Interviewer: Which surface does this 80-residue minibinder cover on its target, an Rrf2 family transcriptional regulator from Eubacteriales?

The target sequence is MKFSTRDRYALRLMVELANHGDGLVPLKEISDTQQISLKYLEQIITPLAKAGLVTSVRGAQGGYRLARPEEEITAGEILRAVEGELTAIPCLGANMECPRRDQCQTIGFWCGLNDLINQYVDGVTLAALRAQKGAALE

The starting binder is NEREEMERILRELLKELREYLRKVKEKGDKWLATVIEHHIEAIENAIKNVKNIYIFRAWFRYLSARAIKIMEYAAKKLAQ

In silico complex, binder last:
Amino acid sequence: MKFSTRDRYALRLMVELANHGDGLVPLKEISDTQQISLKYLEQIITPLAKAGLVTSVRGAQGGYRLARPEEEITAGEILRAVEGELTAIPCLGANMECPRRDQCQTIGFWCGLNDLINQYVDGVTLAALRAQKGAALE
Amino acid sequence: NEREEMERILRELLKELREYLRKVKEKGDKWLATVIEHHIEAIENAIKNVKNIYIFRAWFRYLSARAIKIMEYAAKKLAQ
């Protein structure tokens, strides 16, 4: 497992939407504020919308906003929307493909680490993500 | 209430996982038995220790989806 630029940008995008409360935010505004290309933001926001994390409104007054309150969204949901499953090693992935599984004496260690990673990201709300910067400045 | 319904679903998944664990152990598949045992433990931990409904809902979604995938894999291996 490795976290990519897409993961970092997805979290930044969601925090930026949370900063606007119930307001609709045009993707172009996020593009300008975050200095991420509009095309790349479209690639990120599509899976976020499919996962039910953001809502779009069409038209001249349209834009994006959170589909649920920031206290009800976790970092894990955001990361899985753009990456799919979060697995420590491929053996624990969706296909559970492990070429040496019958010889593996370390699977229990990897299961433990995998649980720890998923528990951590599912224990951090979007509200907690946004507040870390605010809490440090206040 | 929503928490109780999610717990009910997780307890049903525990019953199914324990049955798969028994069958997998009978076939001598130690690797898969370990994977199933850890997921049972993760579900039990969530029910016991996670109090915040929004965090529990996120855990519930992850744990239930993964339980289903583990059982689909186990069913495939037991059929071989």
């Amino acid at each position: 497992m490795k976290f990519s630029t897409r993961d970092r940008y997805a979290l930044r995008l969601m925090v930026e939407l949370a900063n606007h409360g119930d307001g609709l935010v045009p993707l172009k505004e996020i593009s300008d504020t975050q200095q991420i290309s509009l095309k790349y933001l479209e690639q990120i926001i599509t899976p976020l919308a499919k996962a039910g994390l953001v809502t779009s409104v069409r038209g001249a007054q349209g834009g994006y906003r959170l589909a649920r309150p920031e206290e009800e969204i976790t970092a894990g949901e955001i990361l899985r929307a753009v990456e799919g499953e979060l697995t420590a090693i491929p053996c624990l992935g969706a296909n559970m493909e492990c070429p040496r599984r019958d010889q593996c004496q370390t699977i229990g260690f990897w299961c433990g680490l995998n649980d720890l990673i998923n528990q951590y990201v599912d224990g951090v709300t979007l509200a907690a993500l946004r507040a870390q910067k605010g809490a440090a400045l206040e | 209430n929503e928490r109780e319904e999610m717990e009910r679903i997780l307890r049903e998944l525990l019953k199914e996982l324990r049955e798969y664990l028994r069958k997998v152990k009978e076939k001598g598949d130690k690797w898969l038995a370990t994977v199933i045992e850890h997921h049972i433990e993760a579900i039990e931990n969530a029910i016991k220790n996670v109090k915040n409904i929004y965090i529990f809902r996120a855990w519930f979604r992850y744990l239930s989806a993964r339980a289903i995938k583990i059982m689909e894999y186990a069913a495939k291996k037991l059929a071989q």

Designer: Its second and third helices cover two adjoining areas. One includes the target's Leu92, Met96, Arg101 and Ile107. The other runs along the target helix bearing Asn114 to Asp122, out to Glu72 and Glu77. All structures and binding changes here are computed by a model, and none is measured. Each variant is built on the best design so far, the reference, and compared with it.

Interviewer: What does arginine in place of the binder's Lys77 do to complex formation?

Designer: It is predicted to leave it unaffected. The lysine has no lasting contact. Arginine rests against the target's Arg101, but pairing positive charges may cancel any benefit. The start remains the reference.

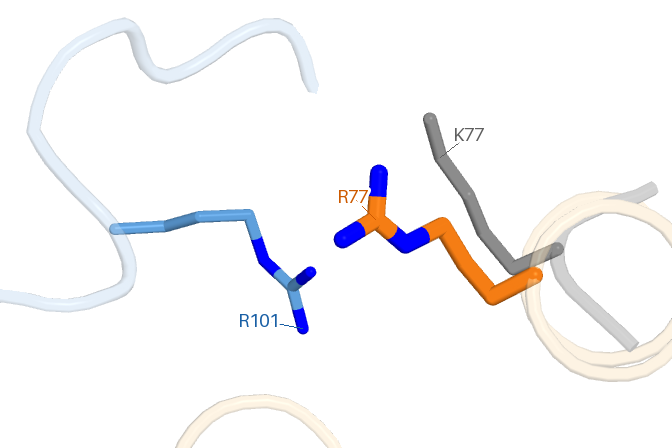
Arginine in place of Lys77 near Arg101, with the old side chain gray, the new one orange and target residues blue. Here and below, any dashes link polar atoms that lie close in one sampled model; the text counts only contacts that most of the models share.

Interviewer: With lysine in place of Arg66, does the binder attach better?

Designer: No, about as before in the prediction. Both residues, on the third helix, hydrogen-bond to the backbone of the target's Leu92. Lysine gives up the packing against that leucine, apparently at little cost.

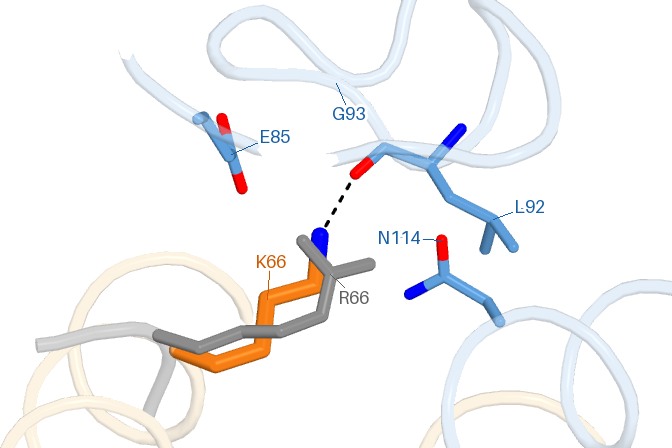
Lysine in place of Arg66, with the target's Glu85, Leu92, Gly93 and Asn114.

Interviewer: Is aspartate in place of His38 an upgrade or a downgrade?

Designer: Neither; the model calls it a sideways move. From the second helix, histidine lies against the target's Gly108 and Cys111. Aspartate keeps Cys111 and sits near the similarly charged Asp115, so the ring seems dispensable.

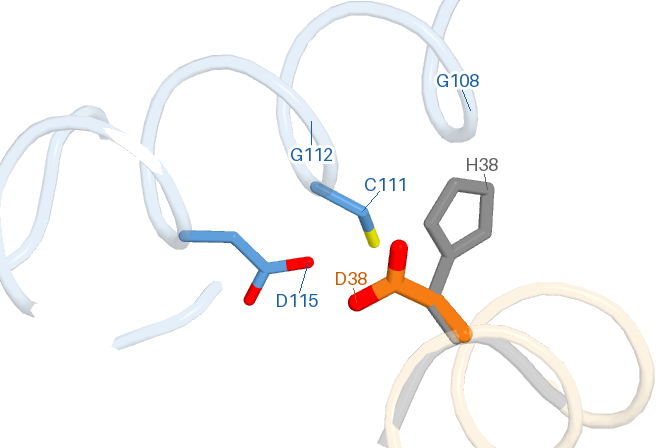
Aspartate in place of His38, with the target's Gly108, Cys111, Gly112 and Asp115.

Interviewer: Are alanine in place of Val35, histidine in place of Ala42 and lysine in place of Arg61 together likely to strengthen binding?

Designer: No, they are predicted to weaken it. His42 gains a hydrogen bond to the target's Asp115, and Lys61 keeps the salt bridge to Glu77. But the smaller Ala35 loses valine's packing on Ile107, and the binder's Tyr62 loses its hydrogen bond to Asn114. Those losses may outweigh the gain, though no mutation is isolated.

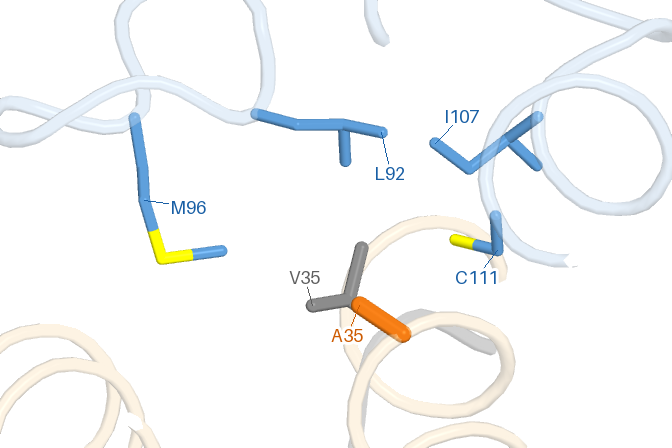
Alanine in place of Val35, with the target's Leu92, Met96, Ile107 and Cys111.

Interviewer: How would aspartate in place of Leu32, glutamate in place of His38 and methionine in place of Tyr73 change engagement?

Designer: Predicted engagement weakens sharply, and the model cannot place the binder reliably. In the reference, Leu32 grazes the target's Met96 and Arg101, Tyr73 lies on Met96, and His38 covers Gly108 and Cys111. Adding two acids around this largely nonpolar patch may be costly, but aspartate alone is tolerated at 38, and the cause stays open.

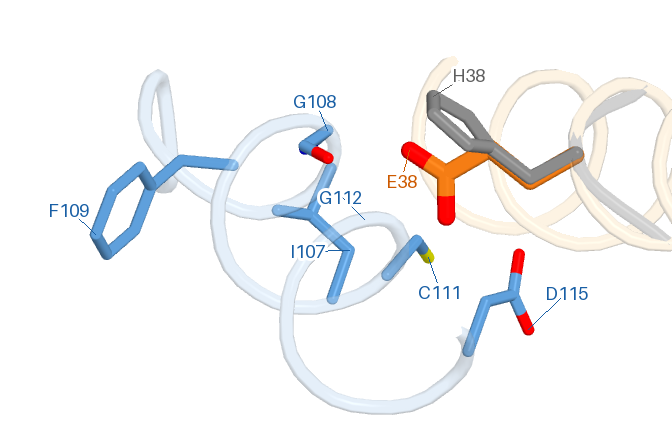
Glutamate in place of His38, overlaid on the earlier design's pose, near the target's Ile107, Gly108, Cys111 and Asp115.

Interviewer: How does binding shift, if at all, with tyrosine in place of Asp29, tryptophan in place of Asn45 and histidine in place of Arg66?

Designer: It shifts far downward in the prediction. The loop residue Asp29 forms a salt bridge with the target's Arg101, which neutral tyrosine cannot. The shorter His66 loses the hydrogen bond to Leu92's backbone, while position 45 only brushes Gln119 either way. Both lost polar contacts are plausible causes.

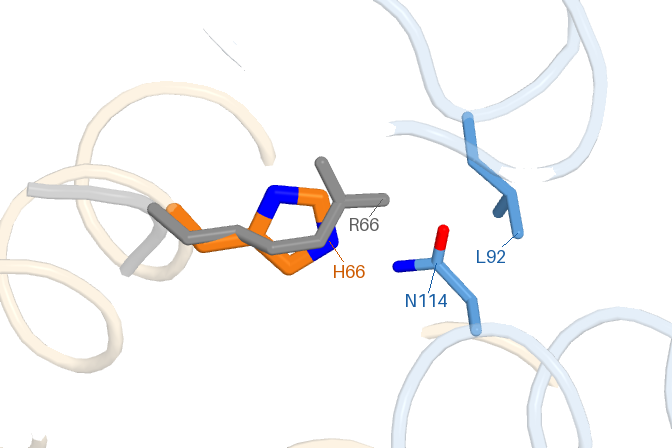
Histidine in place of Arg66, with the target's Leu92 and Asn114.

Interviewer: What happens to complex formation with glutamate in place of Leu32, glutamine in place of Ala58 and phenylalanine in place of Arg61?

Designer: It is predicted to be disfavoured. Glu32 gains a salt bridge to the target's Arg101, and Gln58 adds Glu77 to alanine's contacts with Thr74 and Asp122. Phe61 gives up the bridge to Glu77. Glutamine might crowd a spot suited to a small residue, but the contacts don't settle it.

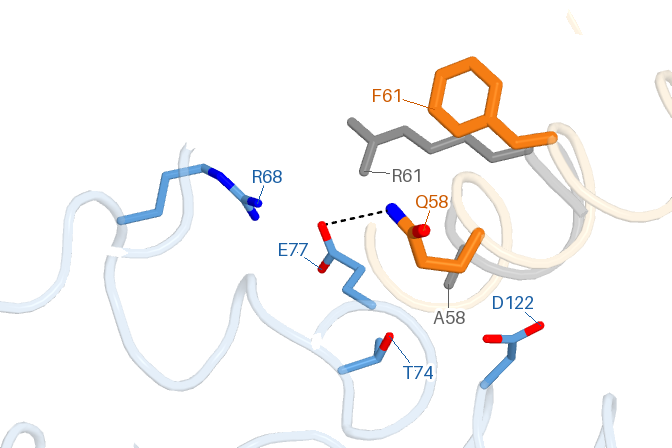
Glutamine in place of Ala58 and phenylalanine in place of Arg61, with the target's Arg68, Thr74, Glu77 and Asp122.

Interviewer: Does the binder attach better with glutamate in place of Trp31?

Designer: No, it is predicted to attach far less well, with no dependable bound position. The tryptophan, early in the second helix, spreads across the target's Met96, Arg101, Cys104 and Ile107. Glutamate could in principle pair with Arg101, but it lacks that broad nonpolar face. As a lone mutation, this points to Trp31 as an anchor.

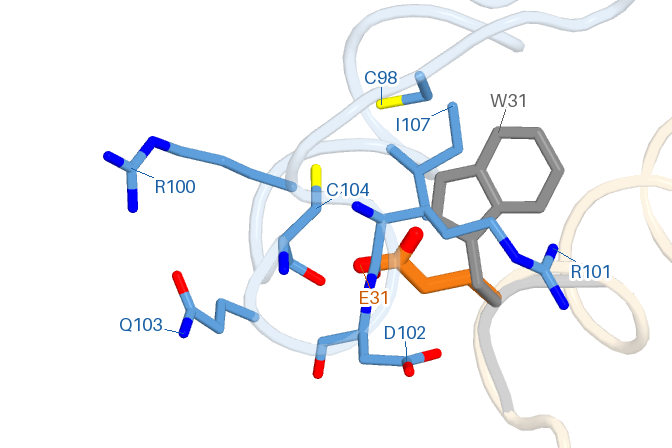
Glutamate in place of Trp31, overlaid on the earlier design's pose, near the target's Cys98, Arg101, Cys104 and Ile107.

Interviewer: Upgrade or downgrade: glutamate in place of Trp31, glutamate in place of Ile55 and lysine in place of Arg66?

Designer: A large predicted downgrade, again without a reliable placement. Losing the tryptophan is enough to explain it, and Lys66 alone is neutral. That leaves us unable to judge Ile55, which in the reference sits against the target's Gly123.

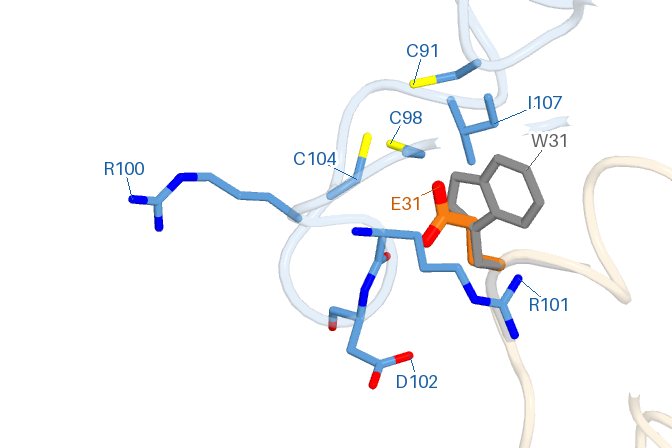
Glutamate in place of Trp31, superimposed on the earlier design's pose, near the target's Cys91, Arg101, Cys104 and Ile107.

Interviewer: Is histidine in place of Trp59 likely to strengthen binding?

Designer: Yes, the prediction says so. This third-helix tryptophan lies on the target's Gln119 and Asp122, and histidine keeps only Asp122. Meanwhile the binder's Ile55 gains packing on Thr125, and Tyr62 gains a hydrogen bond to Asn118. A smaller, more polar ring may let the helix settle better on this polar surface. This variant becomes the reference.

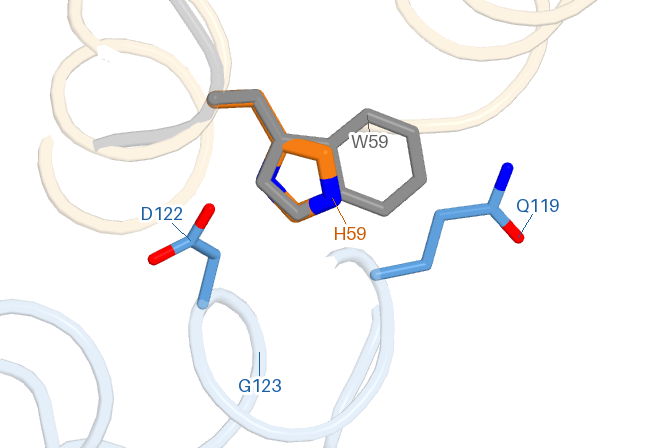
Histidine in place of Trp59, with the target's Gln119, Asp122 and Gly123.

Interviewer: How would methionine in place of Asn49, arginine in place of Lys51 and arginine in place of Tyr62 change engagement?

Designer: They leave predicted engagement about unchanged. Met49 just grazes the target's Leu137, and Arg51, in a loop, adds a salt bridge to Glu138. Arg62 trades tyrosine's hydrogen bonds to Asn114 and Asn118 for a bridge to Asp122, while sitting near the positive Arg80. Gains and losses may balance, and the His59 design stays the reference.

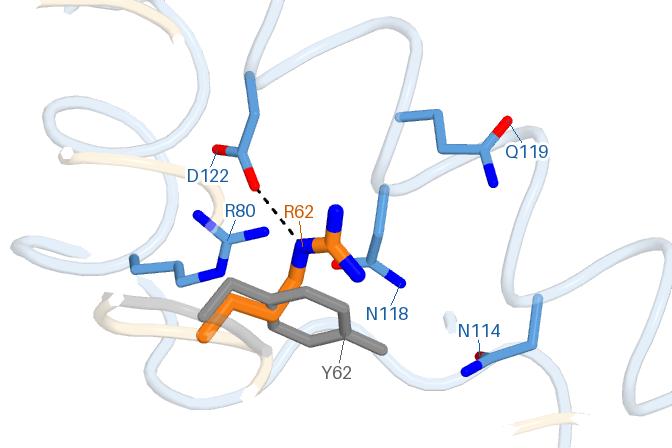
Arginine in place of Tyr62, with the target's Arg80, Asn114, Asn118, Gln119 and Asp122.

Interviewer: Does binding shift with glutamine in place of Asn52, leucine in place of Tyr54 and lysine in place of Arg61?

Designer: It shifts downward in the model. Gln52 loses a faint contact with the target's Glu138. Leu54 still touches Glu71 and Glu72, though it offers those acids no polar group. Lys61 no longer bridges to Glu77, and the binder's Ile55 leaves Thr125. This end of the interface seems to loosen, with no single mutation clearly responsible.

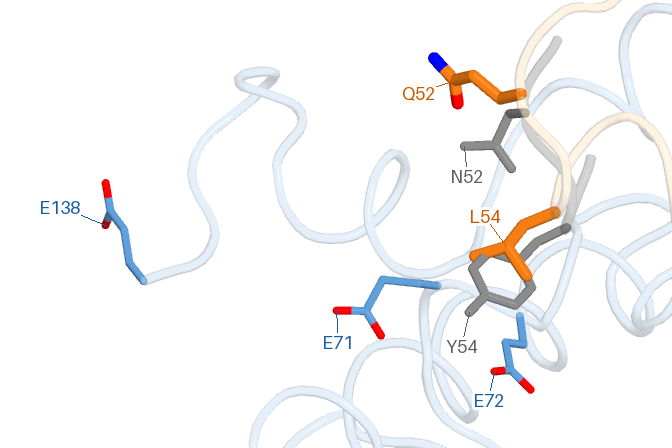
Leucine in place of Tyr54 and glutamine in place of Asn52, with the target's Glu71, Glu72 and Glu138.

Interviewer: What does arginine in place of Tyr73 do to complex formation?

Designer: It is predicted to make little difference. Arginine keeps tyrosine's packing on the target's Met96 and adds a hydrogen bond to its backbone. However, it brings positive charge near Arg101, and the binder's Tyr62 loses its bond to Asn114. A long side chain seems able to stand in for the ring here.

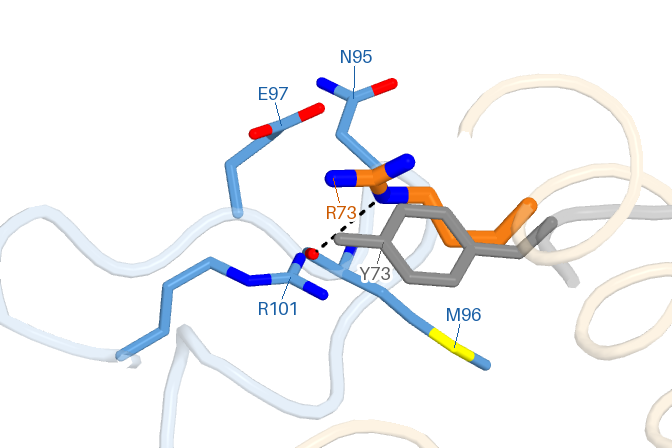
Arginine in place of Tyr73, with the target's Asn95, Met96, Glu97 and Arg101.

Interviewer: With arginine in place of His59, glutamate in place of Arg61 and arginine in place of Lys77, does the binder attach better?

Designer: Yes, it is predicted to attach better. Arg59 lies along the target's Gln119 and Asp122 and forms a salt bridge with the aspartate. Glu61 has no lasting contact, so the bridge to Glu77 goes, but so does arginine's likely repulsion from Arg68. Elsewhere, the binder's Tyr54 gains a hydrogen bond to Glu72, and Val35 reaches Cys111.

Arg77, near the target's Arg101, is neutral alone in the starting design. That suggests the gain comes from 59, 61 or both. All three mutations carry forward into the new reference.

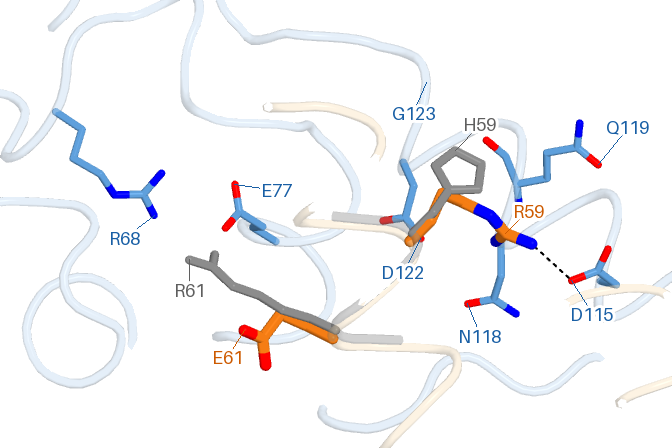
Arginine in place of His59 and glutamate in place of Arg61, with target residues including Arg68, Glu77, Gln119 and Asp122.

Interviewer: Is arginine in place of Tyr54 an upgrade or a downgrade?

Designer: A predicted downgrade. Tyrosine rests on the target's Glu72 and hydrogen-bonds to it. Arginine forms a salt bridge there and touches Glu71 too, so the contacts alone don't explain the result. Perhaps the rigid ring fits better than a flexible chain whose charge is well satisfied by water.

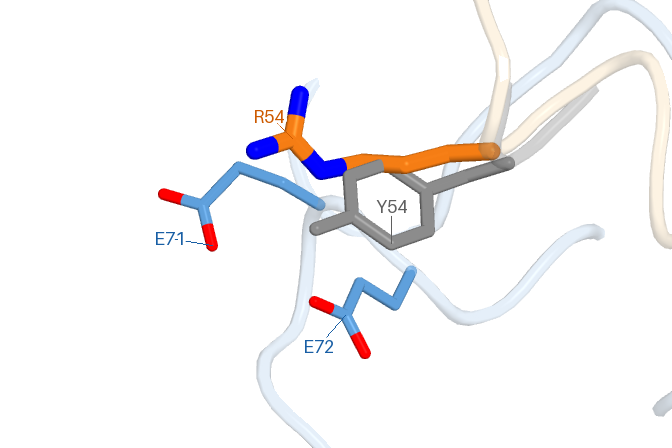
Arginine in place of Tyr54, with the target's Glu71 and Glu72.

Interviewer: Are serine in place of Asp29, isoleucine in place of Trp31 and aspartate in place of Tyr73 likely to strengthen binding?

Designer: No, they are predicted to weaken it greatly. Ser29 loses the salt bridge to the target's Arg101. Ile31 keeps Cys104 but misses Met96, Arg101 and Ile107, while Asp73 still touches Met96. This suggests position 31 needs breadth as well as nonpolar character, though the other mutations may contribute.

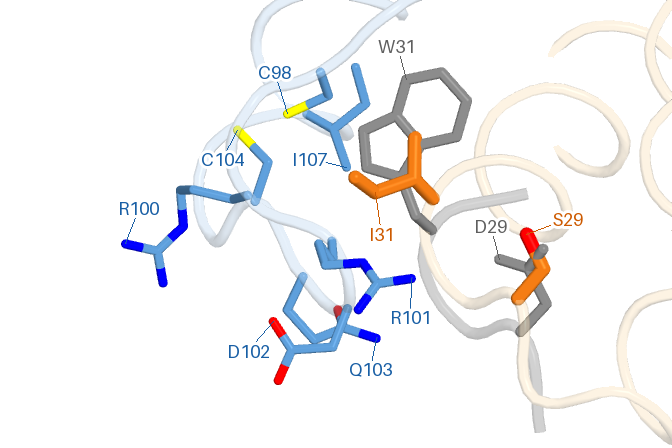
Isoleucine in place of Trp31 and serine in place of Asp29, with target residues including Arg101, Cys104 and Ile107.

Interviewer: How would lysine in place of Arg22 change engagement?

Designer: It leaves modelled engagement unchanged. The position is on the first helix, where neither residue holds a contact with the target, and the charge is conserved. The reference stands.

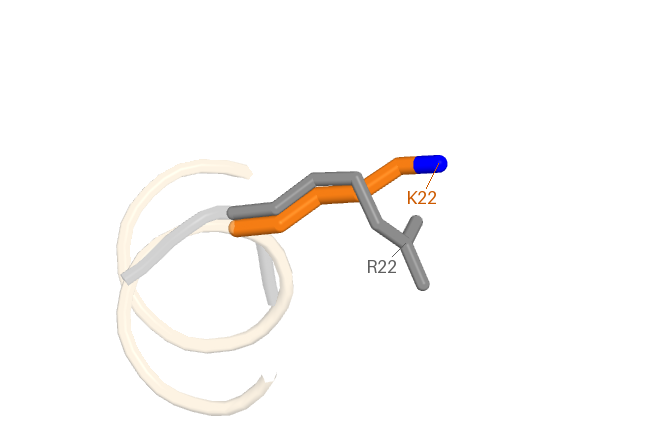
Lysine in place of Arg22, with no target residue close enough to be drawn.

Interviewer: Which design is best overall?

Designer: The one with arginine in place of Trp59, glutamate in place of Arg61 and arginine in place of Lys77. It is predicted to bind far better than the start, with a confidently modelled interface.

Its sequence is NEREEMERILRELLKELREYLRKVKEKGDKWLATVIEHHIEAIENAIKNVKNIYIFRARFEYLSARAIKIMEYAAKRLAQ

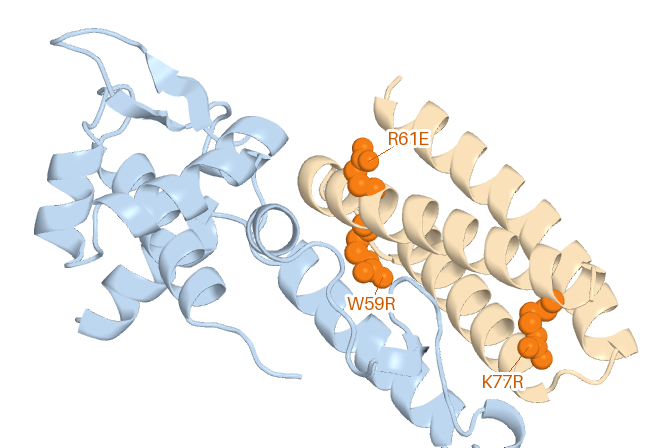
The whole final complex, with the target pale blue, the binder pale orange and side chains that differ from the start as orange spheres.

Interviewer: What does this target want from a binder?

Designer: The predictions favour a broad aromatic at binder position 31, covering the target's Met96, Arg101, Cys104 and Ile107. They also favour keeping Tyr54 against Glu72, and a polar residue at 59 beside Asp122, with arginine in the best design. Position 66 accepts arginine or lysine, both donating a hydrogen bond to Leu92's backbone.

With less certainty, since these change only in combination, they favour an acid at 29 facing Arg101, valine at 35 against Ile107 and a small residue at 58. Tyr62 bonds to Asn114 and Asn118 in the best design, though it may be replaceable. Positions 38, 73 and 77 show some latitude, and 61 can do without its salt bridge.

The predictions argue against shrinking or charging Trp31, returning to tryptophan at 59, or trading Tyr54 for arginine. A new salt bridge does not by itself promise better predicted binding, so weigh it against the fit and contacts it replaces.